# Reading a minibinder's interface with an archaeal RNA methyltransferase

The starting design is a helical minibinder of 80 residues that lays its first two helices against ribosomal RNA small subunit methyltransferase A from an Altiarchaeales archaeon.

Target sequence: MQKIKKHHFMIDKGVLEKICRYANLKKSETILEIGAGTGNLTEFLTDRCGFVYAIEKDRNFYNTLKEKFSYLENIEIINADVLRIDLPKFDKVVSNLPYGISRRITERLLRERFQLGILVYQREFAQKLLAKPGTRDYRYISALMQSCADVEILDGIPPEAFDPKPMVFSAIVRVKPRIVAEQHYIDFLHSLFNQRNKKIENLIKLRGELPENLQKRRAFELKPEELREIYSNLYFNLS

Starting design: ETYKEKAENLLNSFKNYMETVDLEDDIDDVIYFIDETKDDFTEVIEEFKKSGSNDKEELEEIRELFEEFLEIAEEYLEKY

Predicted complex (target, then binder):
């Protein structure tokens, strides 16, 4: 089996334009772009905002970006793994995300304070972000996203908008953070959703009493606000 | 969307994820995604059975998609 990673570059200018329209970019704003690739989205961003931080892990794509945008003063291109650096301050994140890190980059972004995200994901991952409690697709990442942000699928993107074509549809997702995800809350959700079909009363035993209406429910059945309520009770009982 | 279509989408999403991931850097995330996808397939099969369907051909098609997923996952993990 070949060890070549595939990169799916968005080539449809109509879709690139639509992403920027959804972001409602202002000349006063700083934008974070993750996985800038060869700069197809990047050039639309630099025309429409005050400053762009473009992050690209691949050294060859980074060199292409540096050359392509060397004449601009409103962009900084960073050759780094976004998961392993401190992020600069930014107002909005607008990205065609690398699909292989969707869960991890979503967690990473929810730990940051920002105004708005317009993010392209695989459609099935995007559907999990919006999955309703009690349904099959309601997972750890669903609960994390919905307890921290308002999230909406704005549009679909067919494979033909990319080169090479992925095997799946993509989705344009809007994320509006409400609260920064604390690491202890992330850890709490991970522990619950490792056994998401087990009743809460069997998972949480340490100190406080669970609210009676929640004891017989399973993690996948709990609304984001109910998860926050359980977390708050456990946290305050430890103090 | 049929149960077979749900299973097809699961397999295709998995294949696309594996094409774009860096196994050496992200093995813990890969294992997590494989485990999650196993659960997803299992639940599709359970939902199919709970629906009361007697379409044995569709169930066999779903099982074949699940087995293809398992074979691909095994190949990736063996090469790690």
């Amino acid at each position: 089996m070949q060890k070549i990673k595939k990169h799916h570059f968005m080539i449809d200018k109509g879709v690139l334009e639509k992403i920027c329209r959804y972001a409602n970019l202002k000349k006063s704003e700083t934008i974070l772009e993750i996985g800038a690739g060869t700069g197809n989205l990047t050039e639309f961003l630099t025309d429409r905002c005050g400053f762009v931080y473009a992050i690209e892990k691949d050294r060859n794509f980074y060199n292409t970006l540096k050359e392509k945008f060397s004449y601009l003063e409103n962009i900084e291109i960073i050759n780094a793994d976004v998961l392993r650096i401190d992020l600069p301050k930014f107002d909005k994140v607008v990205s065609n995300l690398p699909y292989g890190i969707s869960r991890r980059i979503t967690e990473r972004l929810l730990r940051e304070r920002f105004q708005l995200g317009i993010l392209v994901y695989q459609r099935e991952f995007a559907q999990k972000l919006l999955a309703k409690p009690g349904t099959r697709d309601y997972r750890y990442i669903s609960a994390l996203m919905q307890s921290c942000a308002d999230v909406e699928i704005l549009d679909g993107i067919p494979p033909e908008a990319f080169d090479p074509k992925p095997m799946v549809f993509s989705a344009i997702v809007r994320v509006k953070p409400r609260i920064v995800a604390e690491q202890h809350y992330i850890d709490f959700l991970h522990s619950l959703f490792n056994q998401r079909n087990k009743k809460i009363e069997n998972l949480i035993k340490l100190r406080g009493e669970l609210p009676e209406n929640l004891q017989k429910r399973r993690a996948f059945e709990l609304k984001p606000e109910e998860l926050r309520e359980i977390y708050s009770n456990l946290y305050f009982n430890l103090s | 969307e049929t149960y077979k279509e749900k299973a097809e989408n699961l397999l295709n999403s998995f294949k696309n994820y594996m094409e774009t991931v860096d196994l050496e850097d992200d093995i813990d995330d890969v294992i997590y995604f494989i485990d999650e996808t196993k659960d997803d397939f299992t639940e599709v099969i359970e939902e199919f059975k709970k629906s009361g369907s007697n379409d044995k051909e569709e169930l066999e098609e779903i099982r074949e998609l699940f087995e293809e997923f398992l074979e691909i996952a095994e190949e990736y993990l063996e090469k790690y």

On binder helix 1, Asn16 hydrogen-bonds to target Gln122 and the Met167 backbone, Glu19 pairs with target Lys6, and Thr20 bonds to the backbone of target Gly100. Helix 2 presents acidic side chains to the target's Arg103, Arg104, Lys128, Arg136, Arg139 and Arg196. Every structure and binding outcome here is predicted, and none is measured.

Each mutant is made from the running best, initially the starting design, and compared with it.

## Mutant 1

Q: What happens on mutating binder threonine 20 to tryptophan and aspartate 25 to tryptophan?

A: Computed binding goes down sharply. Thr20 originally bonds to the target's Gly100 backbone and Asp25 pairs with target Lys57, but the mutant cannot be placed reliably. Crowding by a large ring is plausible, though neither mutation is isolated.

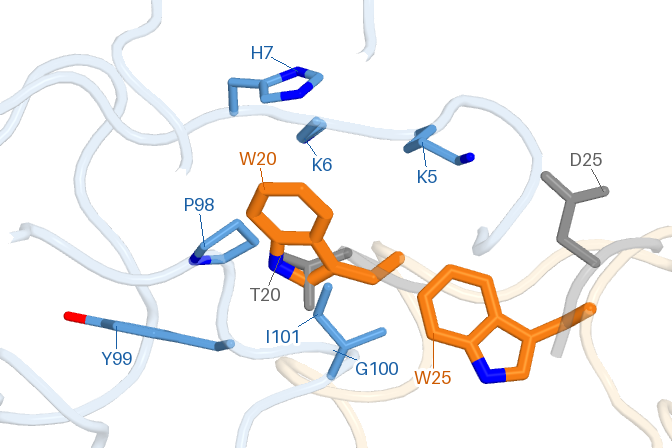
Threonine 20 and aspartate 25 to tryptophan, with old side chains gray, new ones orange, and target residues, including Tyr99 and Gly100, blue. Dashes in these pictures mark polar contacts in a single prediction; only those that persist from model to model count as bonds in the text.

## Mutant 2

Q: How about lysine 6 to arginine, tyrosine 17 to phenylalanine and glutamate 24 to asparagine?

A: The predicted effect is negative. Phe17 still rests on target Gly100, but this position's backbone hydrogen bond to target Gln122 disappears, and binder Glu19 leaves target Met167. Binder position 6 no longer sits near the like charge of target Arg136, and position 24 remains out of steady contact.

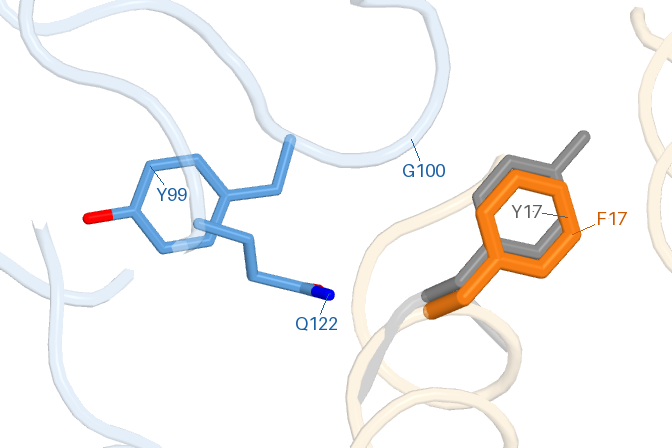
Tyrosine 17 to phenylalanine, with target Tyr99, Gly100 and Gln122.

## Mutant 3

Q: What follows from asparagine 16 to isoleucine with tyrosine 32 to glutamate?

A: The pair is strongly disfavored by the calculation, and no dependable complex emerges. Isoleucine lacks the amide with which Asn16 can bond to target Gln122 and Met167, and glutamate removes the ring lying against target Arg103. Either loss could matter.

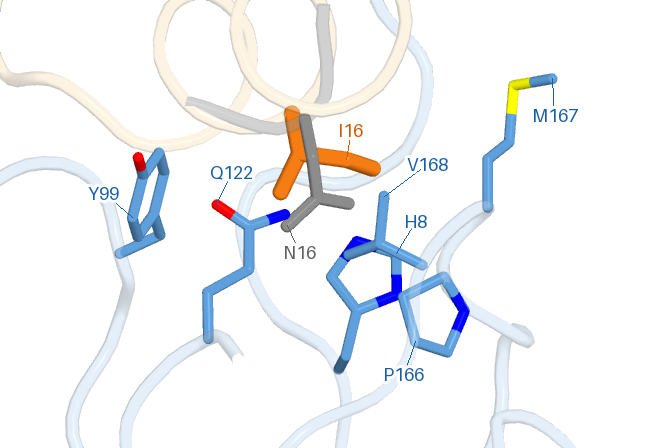
Asparagine 16 to isoleucine, with target Gln122, Met167 and Val168.

## Mutant 4

Q: Where do leucine 10 to aspartate and aspartate 40 to glutamate take the design?

A: Computed binding goes down. The longer Glu40 keeps the salt bridge to target Lys128 but loses the one to target Arg139, so reach may matter as well as charge. Position 10 has no stable target contact before or after, though a charge there could disturb the binder itself.

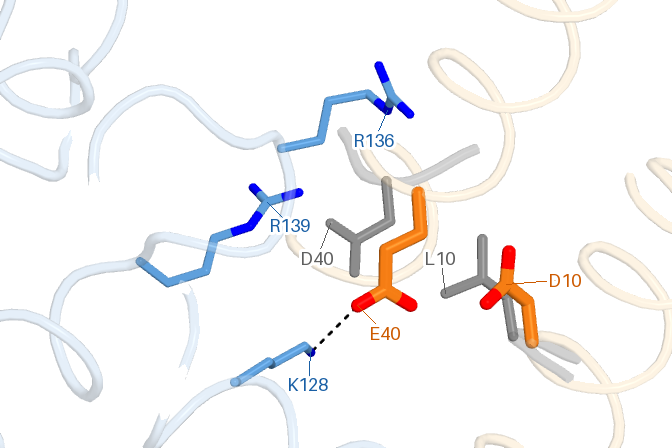
Aspartate 40 to glutamate and leucine 10 to aspartate, with target Lys128, Arg136 and Arg139.

## Mutant 5

Q: What of asparagine 16 to phenylalanine and tyrosine 17 to asparagine?

A: This is computed to be unfavorable. Phe16 trades hydrogen bonds for packing against target His8, Tyr99, Pro166 and Val168. Asn17 bonds to target Gln122 but no longer covers Gly100, and binder Ser13 switches from target Glu124 to Gln122. The added packing apparently fails to repay what is lost.

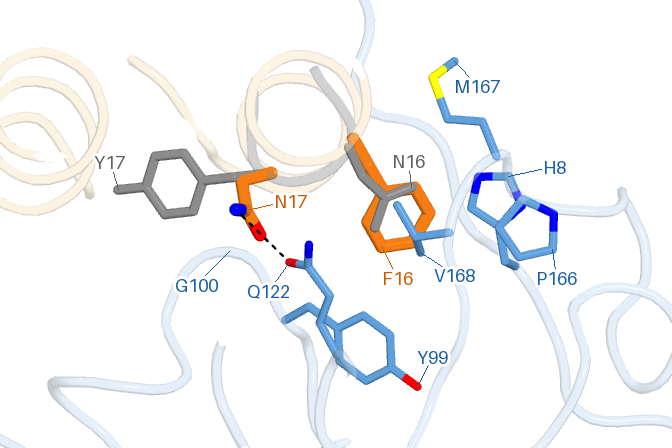
Asparagine 16 to phenylalanine and tyrosine 17 to asparagine, with target His8, Tyr99 and Gln122.

## Mutant 6

Q: How does the design take glutamate 19 to arginine, aspartate 40 to asparagine and glutamate 47 to valine?

A: The predicted effect is strongly negative, leaving the binder's placement uncertain. The replaced acids form salt bridges with target Lys6, Lys128, Arg139 and Arg136. Removing them probably weakens the attraction to this basic surface.

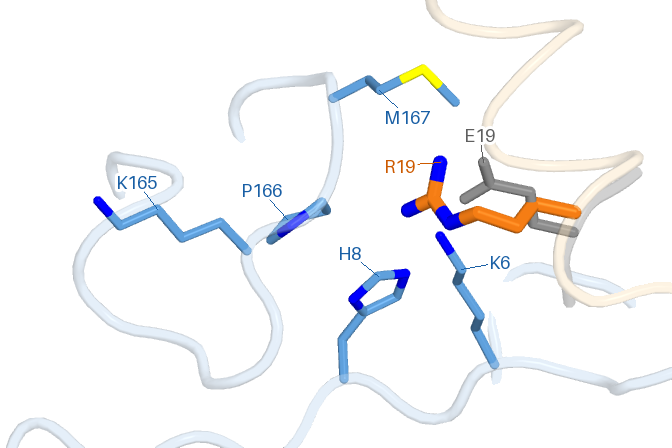
Glutamate 19 to arginine, overlaid on the earlier design's pose, with target Lys6 and Met167.

## Mutant 7

Q: And lysine 15 to arginine with glutamate 19 to lysine?

A: Computed binding goes down steeply, with no trustworthy arrangement to inspect. Both original residues lean on target Met167, and Glu19 also pairs with target Lys6. A lysine facing that lysine suggests repulsion, although Arg15 may contribute.

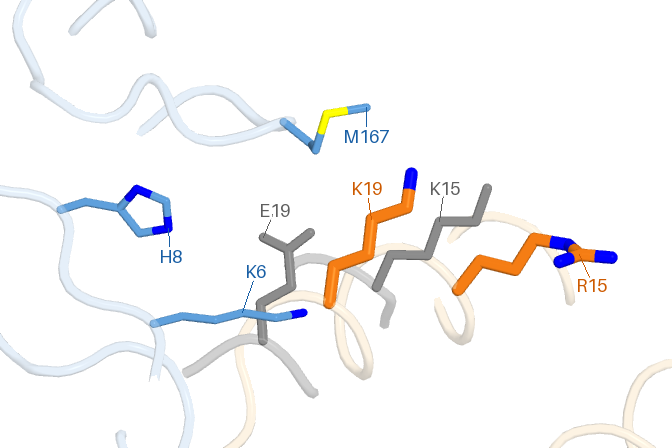
Glutamate 19 to lysine and lysine 15 to arginine, with target Lys6, His8 and Met167.

## Mutant 8

Q: What do aspartate 39 to asparagine and glutamate 43 to arginine do?

A: They are computed to be highly unfavorable. Their respective salt bridges to target Arg139 and Arg196 vanish. Arg43 pairs with target Asp137 and bonds to the Arg136 backbone, but sits among the target's Arg136, Arg139 and Arg196, whose repulsion likely outweighs those gains.

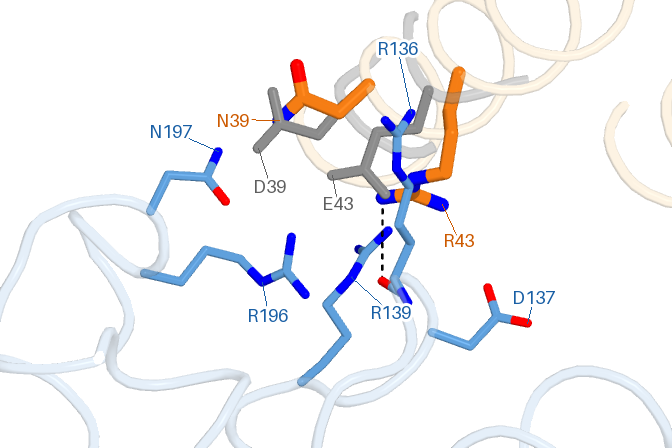
Glutamate 43 to arginine and aspartate 39 to asparagine, with target Arg136, Asp137, Arg139 and Arg196.

## Mutant 9

Q: What comes of asparagine 16 to threonine, glutamate 36 to arginine and lysine 79 to glutamine?

A: The mutant is heavily disfavored by the calculation and finds no convincing docked position. Glu36 normally meets target Lys128 and Arg139, making its charge reversal a reasonable suspect. However, Asn16's hydrogen-bonding amide also goes, as does Lys79, which only grazes target Met1.

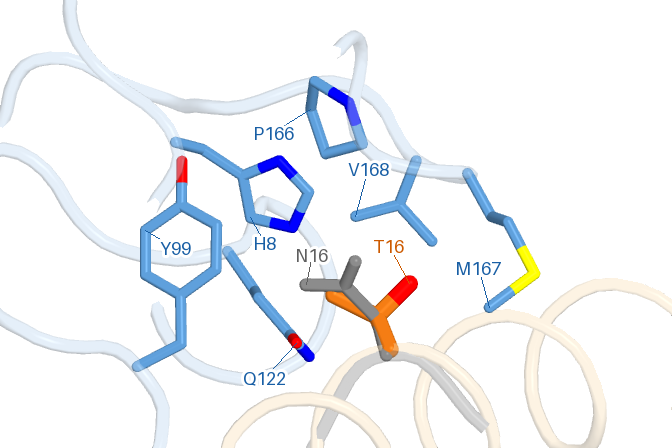
Asparagine 16 to threonine, overlaid on the earlier design's pose, with target Gln122, Met167 and Val168.

## Mutant 10

Q: How do aspartate 25 to tyrosine and glutamate 47 to aspartate fare?

A: Computed binding is about unchanged, so the running best stays. Tyr25 exchanges a salt bridge with target Lys57 for packing against target Arg84, while Asp47 still pairs with target Arg136. Binder Lys6 gains a bridge to target Asp137, and gains and losses seem to balance.

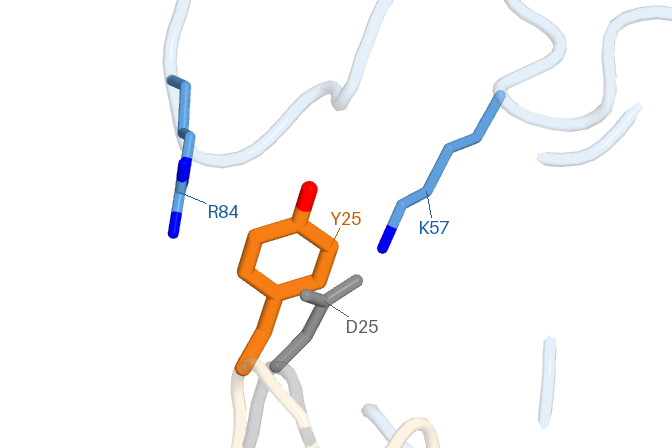
Aspartate 25 to tyrosine, with target Lys57 and Arg84.

## Mutant 11

Q: What about aspartate 25 to glutamate and aspartate 26 to tyrosine?

A: The predicted effect is roughly neutral, and neither is kept. Glu25 retains target Lys57 and adds Arg84, but approaches the target's acidic Asp81. Tyr26 gives up a salt bridge to target Arg104, instead hydrogen-bonding to target Lys57 and Asp81 and touching Ile101. Binder Tyr17 replaces Thr20 in bonding to target Gly100.

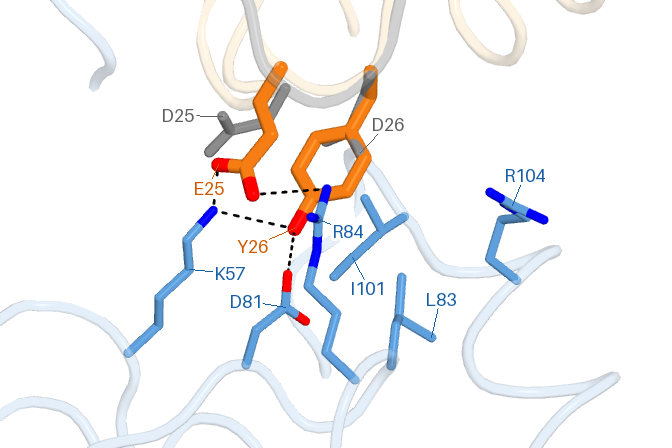
Aspartate 26 to tyrosine and aspartate 25 to glutamate, with target Lys57, Asp81, Arg84 and Arg104.

## Mutant 12

Q: What results from asparagine 16 to serine, glutamate 19 to methionine and glutamate 43 to threonine?

A: Computed binding holds about level, and the starting design remains the running best. Ser16 keeps the bond to the target's Met167 backbone and meets Tyr99. Met19 merely brushes target Lys6, and Thr43 loses the bridge to target Arg196. The contacts do not explain why these losses cost so little.

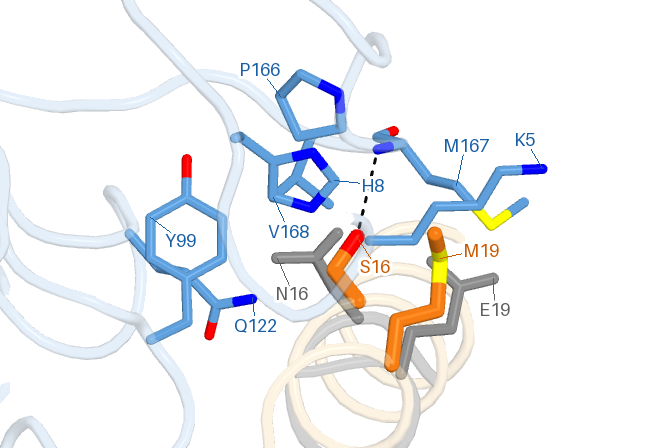
Asparagine 16 to serine and glutamate 19 to methionine, with target His8, Tyr99 and Met167.

## Mutant 13

Q: What is the effect of glutamate 43 to aspartate with tyrosine 76 to phenylalanine?

A: Computed binding goes up, and both mutations enter the running best. Asp43 keeps the contacts with target Arg136 and Arg196 and adds a salt bridge to Arg139. The shorter acid may fit this cluster better. Position 76 stays off the interface, though an indirect contribution remains possible.

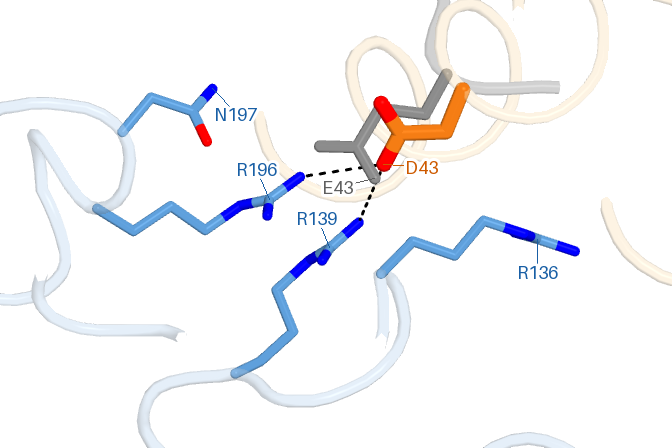
Glutamate 43 to aspartate, with target Arg136, Arg139 and Arg196.

## Mutant 14

Q: Where do glutamate 19 to valine, threonine 20 to glutamate and glutamate 24 to aspartate lead?

A: The predicted effect is large and negative. Val19 touches target Lys6 without the former salt bridge or backbone bond. Glu20 bonds to the backbone at target Tyr99 as well as Gly100, and Asp24 has no lasting contact. Binder Asn9 and Ser13 lose packing against target Glu124, suggesting that helix 1 sits less snugly.

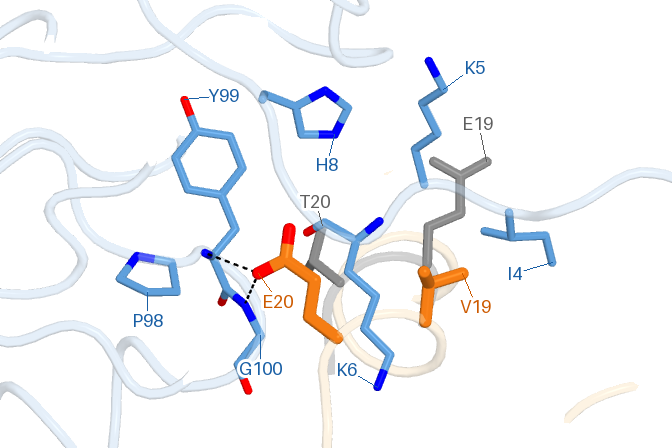
Threonine 20 to glutamate and glutamate 19 to valine, with target Lys6, Tyr99 and Gly100.

## Mutant 15

Q: How does leucine 10 to histidine combine with tyrosine 17 to phenylalanine?

A: The pair is favored by the calculation and carried forward. His10 hydrogen-bonds to target Glu124, where leucine has no steady partner. Phe17 stays on target Gly100, and binder Asp26 and Asp29 settle against target Ile101. Phe17 also appears in the disfavored mutant 2, so the accompanying mutations seem to matter.

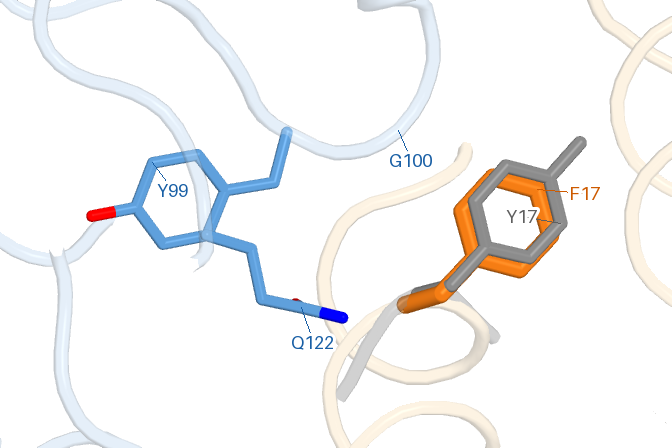
Tyrosine 17 to phenylalanine, beside target Tyr99, Gly100 and Gln122.

## Mutant 16

Q: What happens with asparagine 16 to arginine, glutamate 36 to aspartate and aspartate 43 to serine?

A: Computed binding goes down by a wide margin. Arg16 lies against target His8, Tyr99 and Val168 without asparagine's hydrogen bonds, and Ser43 forfeits salt bridges to target Arg136 and Arg139. Asp36 preserves its bridges to target Lys128 and Arg139, making the other two mutations likelier causes.

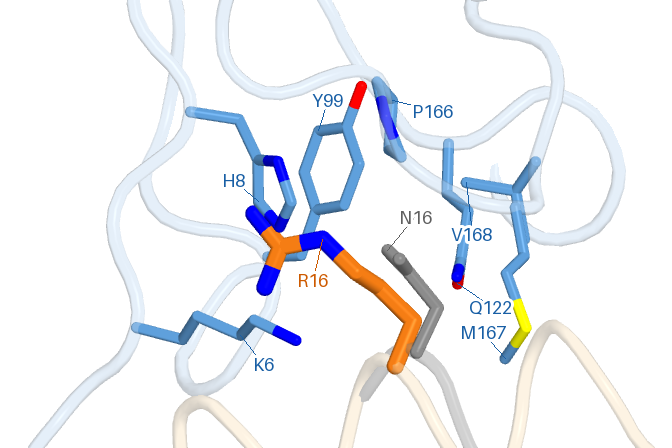
Asparagine 16 to arginine, with target His8, Tyr99 and Val168.

## Mutant 17

Q: And phenylalanine 33 to proline with glutamate 47 to leucine?

A: These are computed to be unfavorable. Phe33 touches target Phe125 and Glu47 touches target Arg136, whereas neither replacement holds a target contact. Proline, lacking a backbone amide hydrogen, may also strain helix 2.

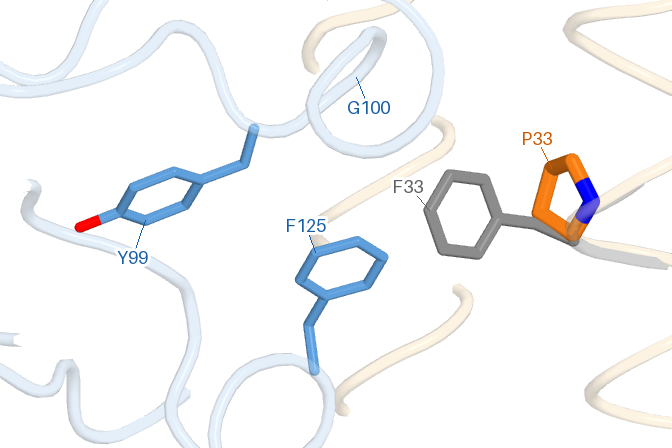
Phenylalanine 33 to proline, with target Tyr99, Gly100 and Phe125.

## Mutant 18

Q: What do lysine 6 to isoleucine, asparagine 16 to threonine and valine 44 to isoleucine bring?

A: The predicted effect is positive, and all three join the running best. Thr16 loses asparagine's hydrogen bonds but nestles against target Gln122 and Val168, while both isoleucines newly skim target Arg136. Binder Asn9 and His10 gain packing against target Glu124 as His10 and Ser13 lose hydrogen bonds to it. A closer fit may compensate, but no mutation is isolated. Thr16's presence here strengthens the suspicion of Arg36 in mutant 9.

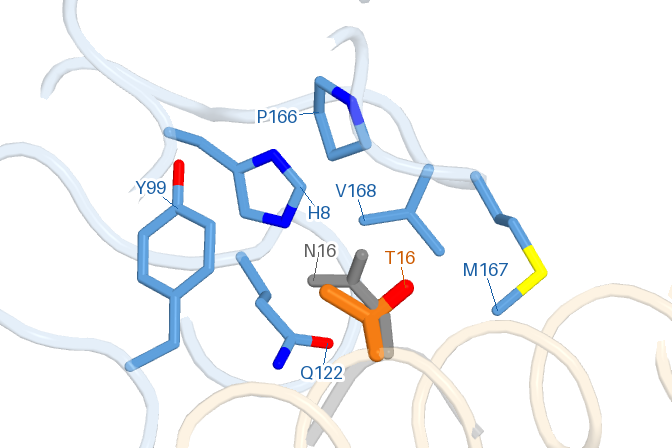
Asparagine 16 to threonine, beside target Gln122, Met167 and Val168.

## The overall best design

Mutant 18 is the overall best, with computed binding far above the start. It carries Ile6, His10, Thr16, Phe17, Asp43, Ile44 and Phe76.

Final sequence: ETYKEIAENHLNSFKTFMETVDLEDDIDDVIYFIDETKDDFTDIIEEFKKSGSNDKEELEEIRELFEEFLEIAEEFLEKY

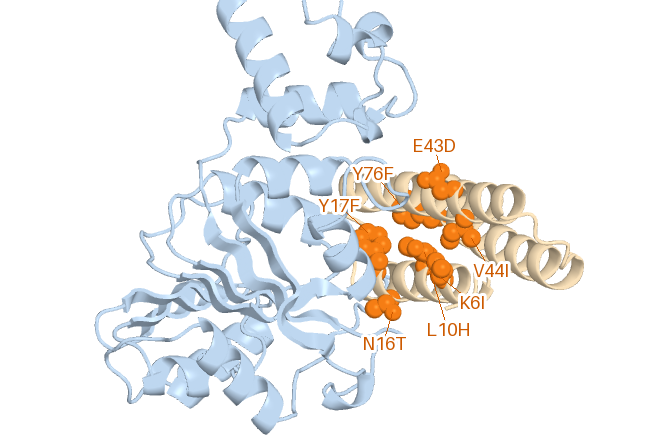
The whole final complex, with the target pale blue, the binder pale orange and side chains that differ from the start as orange spheres.

## What this target wants

The predictions favor an acidic face on binder helix 2. Asp26 and Asp29 serve the patch at target Arg103 and Arg104, while Glu36, Asp39, Asp40, Asp43 and Glu47 meet the cluster of target Lys128, Arg136, Arg139 and Arg196. Short aspartates appear to suit positions 40 and 43, and the binder's aromatic Tyr32 covers target Arg103 and Tyr140.

On helix 1, they favor a close fit: His10 and Ser13 by target Glu124, a small polar residue at 16 by target Val168, a ring at 17 and threonine at 20 by target Gly100, and glutamate at 19 by target Lys6. Methionine at 19 is tolerated in one combination, and binder positions 25 and 26 also allow some variety.

The predictions argue against positive charge at binder positions 19, 36 and 43, large side chains at 16 and 20, and proline within helix 2. Because every mutant combines mutations, each of these preferences remains an inference.